# Recognizing an exposed loop surface on a ferredoxin

A site built from loops and short stretches of helix poses a mixed chemical problem. Backbone polar groups lie beside nonpolar side chains and charges of both signs, and a partner must cover the nonpolar parts while compensating any polar group it strips of water. The target here, a ferredoxin from Actinomycetes, presented such a surface to a helical minibinder of 79 residues.

Target sequence: MTIRLTVEPDRCLGAGHCVRLVPEVFDEDDHGTVVLLVGEPDSDRLPAVREAAQLCPNRAISIQTTQQERER

Starting binder sequence: SFVREELVRLQRVLEFTDKDAKIDPKRRGNYIKVFMVLREQLFELLEAYRGQVSPSEQRLADYLLKMFEEKIAELRRQA

Here is the predicted structure of the unmutated complex.
Amino acid sequence: MTIRLTVEPDRCLGAGHCVRLVPEVFDEDDHGTVVLLVGEPDSDRLPAVREAAQLCPNRAISIQTTQQERER
Amino acid sequence: SFVREELVRLQRVLEFTDKDAKIDPKRRGNYIKVFMVLREQLFELLEAYRGQVSPSEQRLADYLLKMFEEKIAELRRQA
């Protein structure tokens, strides 16, 4: 399974929830706006990243998942 | 239901933001905006699902609306 993250800084309200929840994946600039540190985190991070996306007040975090292993 | 799941999300964001506001007062302006956006999301949810909101869901929505307004007013008074 592959995780791909995108952020929309224009939607970010600067609450800092994502940085506090998953500091290994998200950071913030001087204005508190989200900065993506890791665009494709390990799959072990999926629960934490999903929580960060759900707790983002203005839905500035998007998650796409793809299966790396396929059945034919 | 989707309505219940979204109301629970709004409640979680409210609670998480309220906790952060006590720890990090430098972001007071950001938190005011957060509560305003949550209030807008609540209104949009209730309008989109009018007639499909249970009594318990409506009571939770009423509580959240009151809390968003109270937190906005409280933070504006402190700013």
């Amino acid at each position: 399974m592959t995780i791909r993250l995108t952020v929309e800084p224009d939607r970010c309200l600067g609450a800092g929830h994502c940085v506090r929840l998953v500091p290994e994946v998200f950071d913030e600039d001087d204005h508190g706006t989200v900065v993506l540190l890791v665009g494709e985190p390990d799959s072990d991070r999926l629960p934490a990243v999903r929580e960060a996306a759900q707790l983002c007040p203005n839905r500035a975090i998007s998650i796409q998942t793809t299966q790396q292993e396929r059945e034919r | 239901s989707f309505v219940r799941e979204e109301l629970v999300r709004l409640q979680r964001v409210l609670e998480f933001t309220d906790k952060d506001a006590k720890i990090d007062p430098k972001r007071r302006g950001n938190y005011i905006k957060v509560f305003m956006v949550l209030r807008e999301q609540l209104f949009e949810l209730l309008e989109a699902y009018r007639g499909q909101v249970s009594p318990s869901e409506q009571r939770l929505a009423d509580y959240l609306l009151k809390m968003f307004e109270e937190k906005i007013a409280e933070l504006r008074r402190q700013a």

All structures and outcomes below were computed predictions, with no affinity measurements behind them. A script chose the mutations, always in the binder, and each mutant was made from and compared with the best design so far.

## The surface around the target's Pro57

The first mutant was E6D+Q41H. The binder's Glu6, in helix 1, had formed a salt bridge with target Arg59, while Gln41, in helix 2, had hydrogen-bonded to the backbone of target Pro57. Predicted affinity rose, and both mutations were carried forward. The shorter Asp6 made no lasting contact, and His41 lay against target Asn58 and hydrogen-bonded to it. The salt bridge was apparently dispensable, although neither mutation could be credited alone.

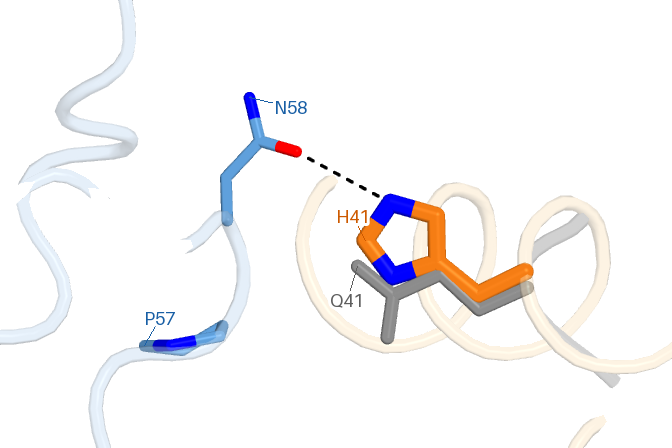
Q41H beside target Pro57 and Asn58, with the old side chain in gray, the new one in orange and target residues in blue. Throughout, dashed lines are the polar contacts of just the one model drawn; the description keeps to bonds found in a majority of the models.

In V13F+H41Y, the helix 1 valine had touched target Leu55 and Pro57, and the histidine had engaged target Asn58. The mutant was a far poorer predicted binder. Phe13 met target Ala15, His17 and Pro57, Tyr41 found no steady partner, and binder Asp20 lost target His17. New polar contacts elsewhere did not compensate. The large ring at position 13 may have shifted the helix, though the loss at position 41 could also have mattered.

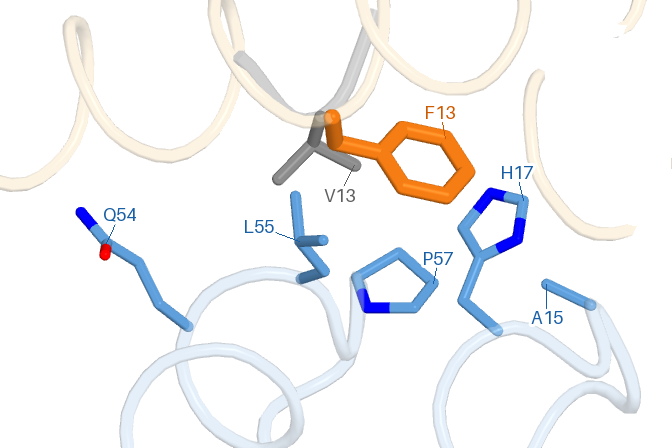
V13F among target Ala15, His17, Gln54, Leu55 and Pro57.

## The binder's loop and the start of helix 2

I23T+R27S changed an isoleucine in helix 1 that had only grazed target Arg20, along with an arginine in the following loop. That residue, Arg27, had hydrogen-bonded to the target's Gly14 backbone, rested on its Ala15 and formed a salt bridge with its Glu28. Predicted affinity fell sharply. Neither new residue held a contact, and binder Tyr31 left target Ala15. Serine was probably too short to do the arginine's work.

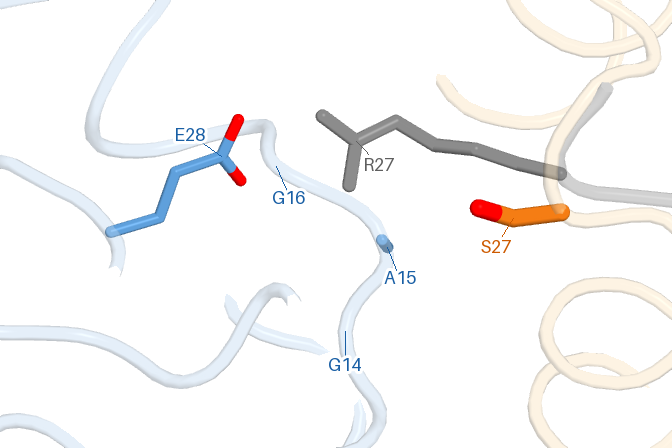
R27S near target Gly14, Ala15, Gly16 and Glu28.

R27H+V34N replaced the same arginine and a helix 2 valine that had lain against target Leu13 and Pro57. The pair was predicted to be strongly deleterious. His27 touched target Ala15 and Gly16 and hydrogen-bonded to Glu28, without a salt bridge. Asn34 kept the valine's neighbours and bonded to the target's Leu13 backbone, while binder Asn30 lost its bond to that backbone. Weaker charge pairing and an amide in a nonpolar spot were both plausible costs.

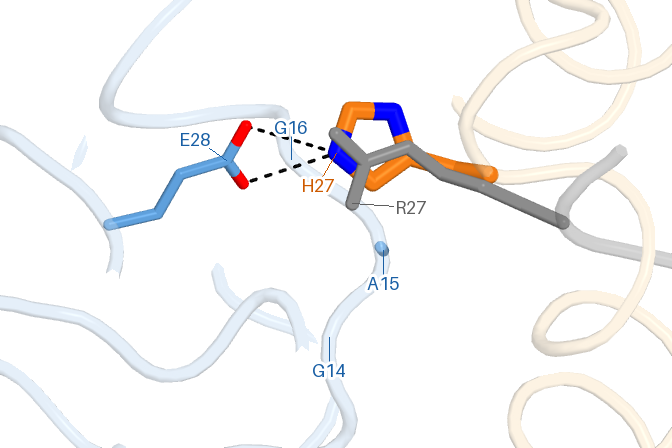
R27H with target Gly14, Ala15, Gly16 and Glu28.

N30Y+Y31F altered adjacent residues in helix 2. Asn30 had bonded to the target's Leu13 backbone and touched its Gly14, and Tyr31 had rested on target Ala15. This mutant underperformed badly in silico. Tyr30 stayed on Gly14 but bonded instead to the backbone of target His31. Phe31 kept the Ala15 contact, whereas binder Arg27 lost it. The long phenol at position 30 probably could not place a hydrogen bond where the compact amide had.

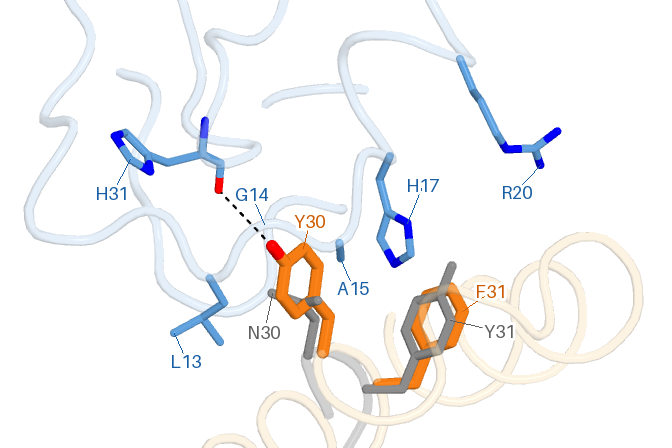
N30Y+Y31F with target Leu13, Gly14, Ala15, His17, Arg20 and His31.

F16R+N30Y combined that substitution of Asn30 with the replacement of a helix 1 phenylalanine, which had covered target His17, Leu21 and Leu55. The combination was predicted to be very harmful. No reliable binding arrangement emerged, so new contacts could not be assigned. Placing a charge against leucines may have compounded the removal of the asparagine's backbone bond.

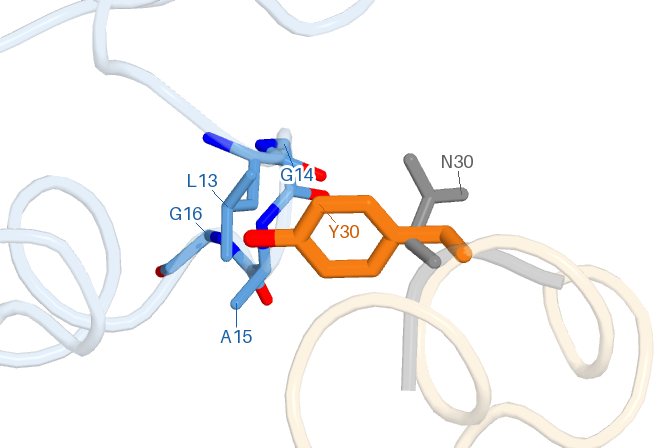
N30Y, overlaid on the earlier design's pose, near target Leu13, Gly14, Ala15 and Gly16.

R27H+N30Y exchanged the binder residues that had hydrogen-bonded to the target backbone at Gly14 and Leu13. Predicted affinity dropped steeply, and the binder's placement was uncertain. Each mutation had already appeared in a much poorer mutant, which suggested, without separating their effects, that this target loop favored the original side chains.

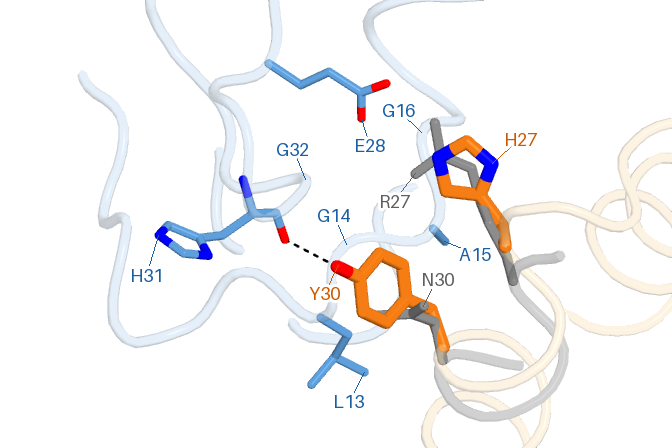
R27H+N30Y with target Leu13 through Gly16, Glu28, His31 and Gly32.

## Polar contacts from helices 1 and 2

R9F+R12G replaced two arginines in helix 1. Arg9 had bonded to the target backbone at Gln54 and Cys56 and lain against target Arg59 despite their like charges, while Arg12 had hydrogen-bonded to Gln54. The result was a poorer predicted binder. Phe9 touched Gln54 and Arg59 without hydrogen bonds, Gly12 scarcely reached target Leu55, and binder His41 no longer rested on target Asn58. The lost bonds, and perhaps glycine's weak helix propensity, seemed to outweigh any relief of repulsion.

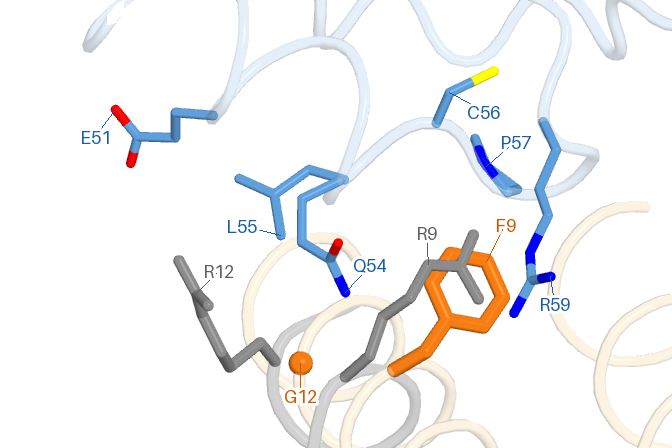
R9F+R12G opposite target Glu51, Gln54 through Pro57, and Arg59.

N30M changed only the asparagine that had engaged the target's Leu13 backbone and Gly14. It was predicted to be highly deleterious. Methionine touched target Gly14 and Ala15 but made no hydrogen bond. Binder Thr17 also lost its packing against target His17, as did binder Asp20 against His17 and Arg20. The amide's bond may therefore have helped to position the wider interface.

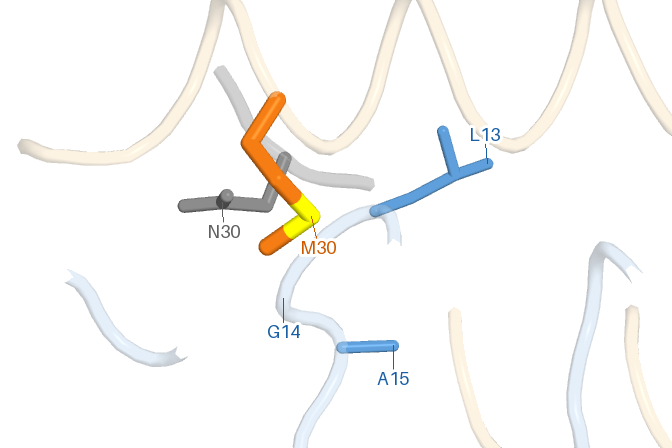
N30M beside target Leu13, Gly14 and Ala15.

## Helix 1 along the target's His17 and Leu55

F16Y+H41Q added a hydroxyl to the ring covering target His17, Leu21 and Leu55, and restored glutamine where histidine had engaged target Asn58. The mutant outperformed the best design so far in silico and took its place. Tyr16 kept the phenylalanine's partners, Gln41 regained the target's Pro57 backbone, and binder Val37 lost Asn58. Tyrosine may have suited a partly polar rim, but no new hydrogen bond appeared there, and the contacts did not clearly explain the gain.

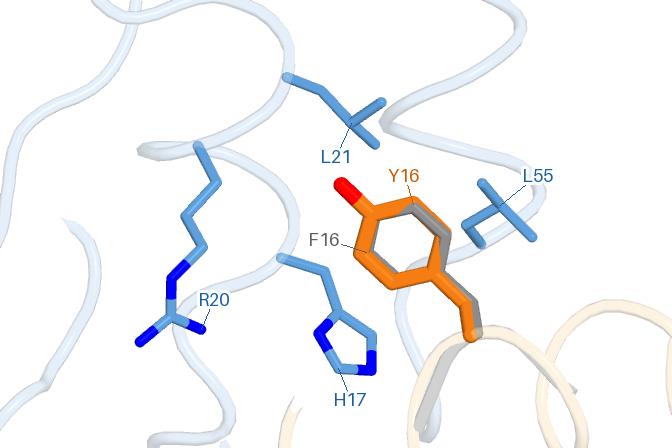
F16Y against target His17, Arg20, Leu21 and Leu55.

Y16F+F43P removed that hydroxyl and put proline at a helix 2 position that had made no steady contact with the target. Predicted affinity fell. Phe16 touched the same residues as the tyrosine, and binder Asp6 gained a salt bridge with target Arg59, but binder Gln41 lost its backbone bond. Proline may have distorted the helix near Gln41, although its effect could not be separated from the hydroxyl's.

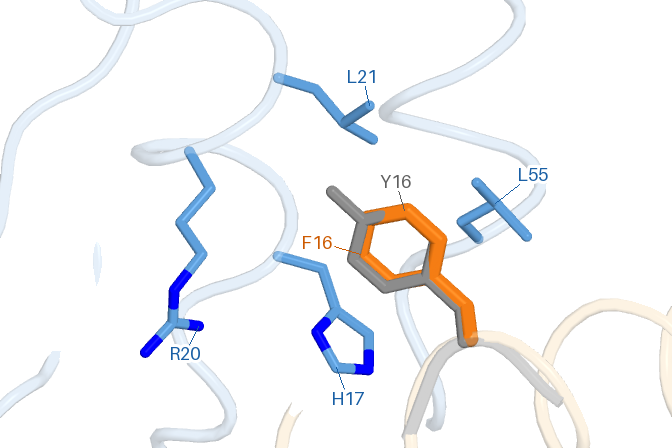
Y16F against target His17, Arg20, Leu21 and Leu55.

V13L slightly enlarged the side chain seated on target Leu55 and Pro57. This single mutation gave a much poorer predicted binder. Leucine kept both partners, yet the binder's Thr17, Arg27 and Lys33 lost their packing against the target's His17, Ala15 and Leu13, respectively. As with phenylalanine earlier, extra bulk here probably disturbed the seating of the surrounding surface.

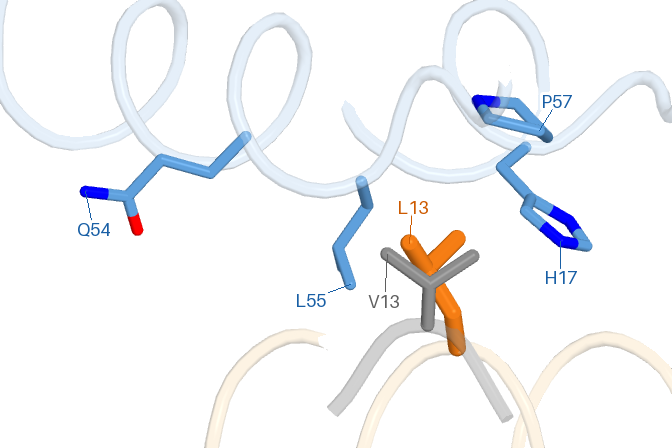
V13L among target His17, Gln54, Leu55 and Pro57.

D20Q replaced a helix 1 aspartate that had touched target His17 and Arg20, with a hydrogen bond to the former and a salt bridge to the latter. The mutation was predicted to be beneficial and was retained. Gln20 still touched both residues and now hydrogen-bonded to Arg20, as did binder Tyr31. The longer, neutral amide may have allowed a better network around this target arginine, which still had a charged partner in binder Asp24.

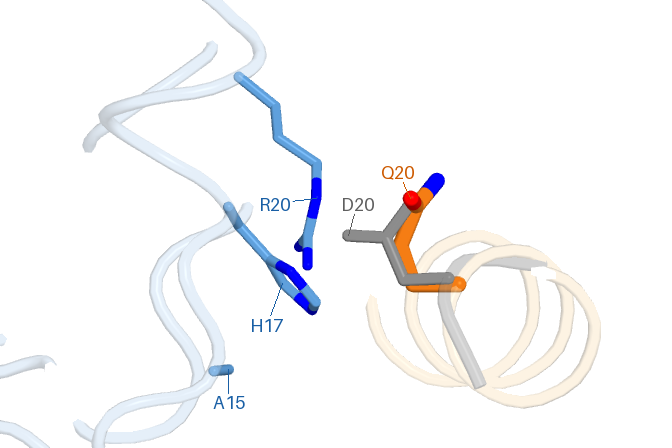
D20Q near target Ala15, His17 and Arg20.

## The binder's loop and its flanking helices

R27Y+L38R changed the loop arginine that had engaged target Gly14, Ala15 and Glu28, and a helix 2 leucine that had just brushed target Pro57. Predicted affinity fell by a wide margin, and no dependable complex was obtained. Removal of the arginine's contacts was a likely cause, with a new charge near Pro57 possibly contributing.

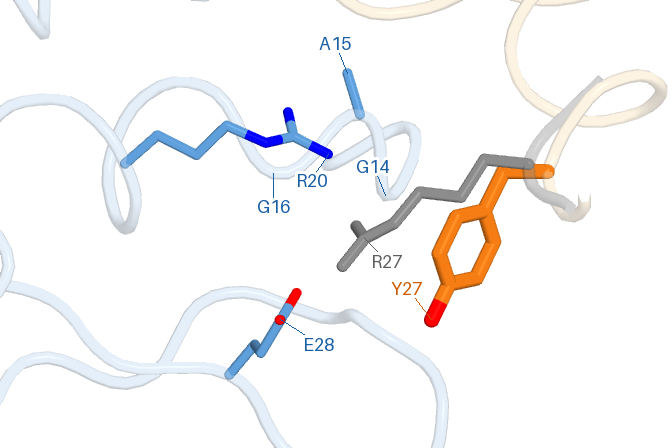
R27Y, overlaid on the earlier design's pose, near target Gly14 through Gly16, Arg20 and Glu28.

R27Y was then made alone, at the same arginine, which had also lain close to the like charge of target Arg20. It too was predicted to be very harmful, so a large loss did not require L38R. Tyrosine hydrogen-bonded to target Glu28 but reproduced neither the salt bridge nor the Gly14 and Ala15 contacts. Those interactions apparently outweighed the nearby repulsion.

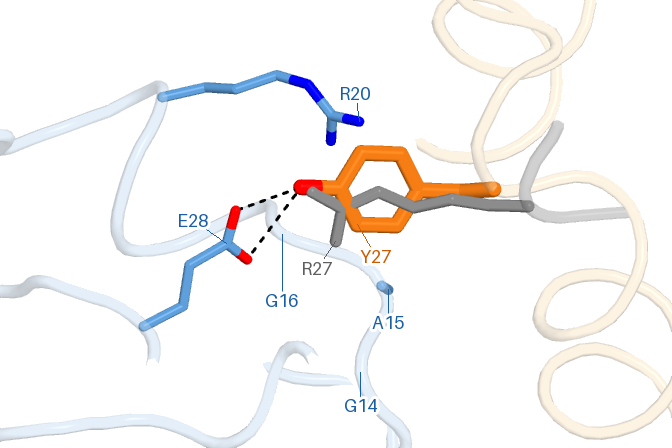
R27Y with target Gly14 through Gly16, Arg20 and Glu28.

In V37F+K66E, the helix 2 valine had bordered target Leu13 and Asn58, whereas the helix 3 lysine had no regular target partner. The mutant greatly underperformed in silico. Phe37 kept the same neighbours, and binder Lys33 lost target Leu13, a small change that hardly explained the outcome. Crowding by the ring and an effect of the charge reversal both remained possible.

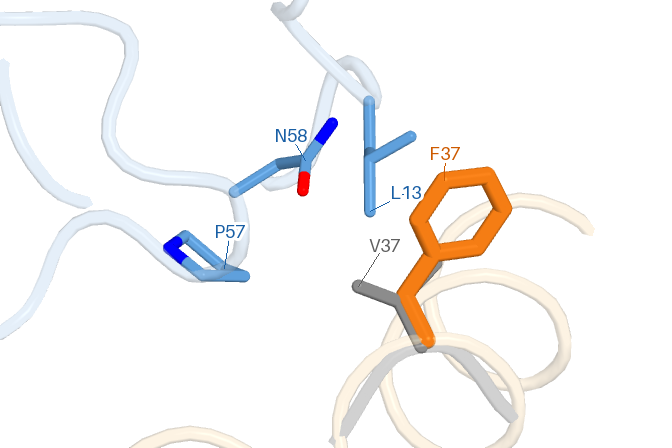
V37F beside target Leu13, Pro57 and Asn58.

R27W+Y31I replaced the arginine paired with target Glu28 and the tyrosine that had touched target Ala15 and bonded to Arg20. A far poorer predicted binder resulted. Trp27 bonded to the target's Ala15 backbone and lay against Ala15 and His17, but missed Glu28, and Ile31 had no stable contact. Binder Gln20 and Asn30 also lost their hydrogen bonds, suggesting that the neighbouring polar contacts depended on one another.

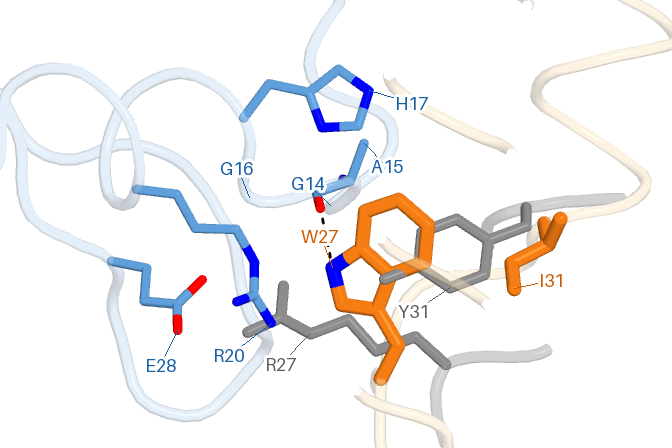
R27W+Y31I with target Gly14 through His17, Arg20 and Glu28.

Y16T+R27S shortened both the residue covering target His17, Leu21 and Leu55 and the one spanning target Gly14, Ala15 and Glu28. The pair was predicted to be severely deleterious. Thr16 reached only His17, and Ser27 held no contact. Binder Asn30 gained a bond to the Gly14 backbone, but binder Thr17 and Gln20 no longer rested on His17, and binder Asp24 lost its salt bridge. Both replacements probably lacked the necessary reach.

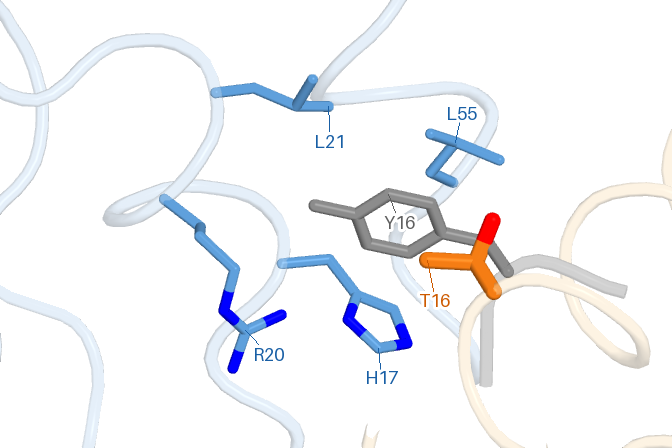
Y16T opposite target His17, Arg20, Leu21 and Leu55.

## The interface as a whole

The best design overall was the one obtained with D20Q. It carried E6D+F16Y+D20Q, position 41 having returned to glutamine, and was a far better predicted binder than the starting design.

Final binder sequence: SFVREDLVRLQRVLEYTDKQAKIDPKRRGNYIKVFMVLREQLFELLEAYRGQVSPSEQRLADYLLKMFEEKIAELRRQA

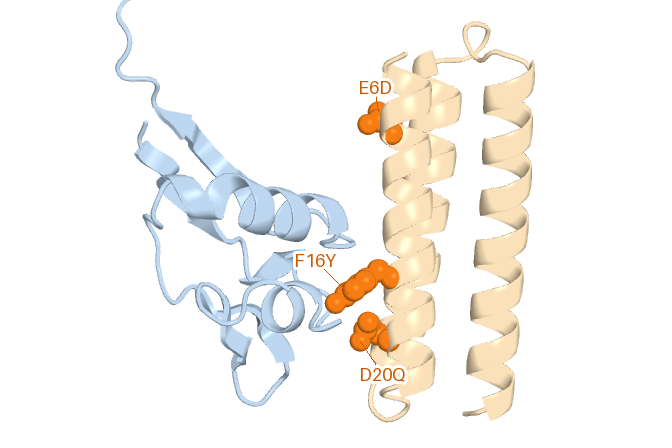
The final complex, with the target in pale blue, the binder in pale orange and side chains that differ from the start as orange spheres.

The predictions favored a closely fitted nonpolar centre. Binder position 13 called for a small side chain, valine, against target Leu55 and Pro57, and position 16 for an aromatic ring over target His17, Leu21 and Leu55, with tyrosine in the best design. Valines at binder positions 34 and 37 covered target Leu13, although the evidence for positions 16, 34 and 37 came only from paired mutations.

Around that centre, the predictions favored polar side chains of the appropriate length. Single mutations supported binder Arg27, which joined the target's Gly14 backbone to its Glu28, binder Asn30 at the target's Leu13 backbone, and binder Gln20 beside target Arg20. Paired mutations gave weaker support to the binder's Arg9 and Arg12 near target Gln54, and to its Tyr31 on target Ala15. The changes to avoid, as modelled, were extra bulk at position 13, a small or charged residue at 16, loss of the arginine at 27 or the compact amide at 30, and possibly glycine or proline within the contacting helices.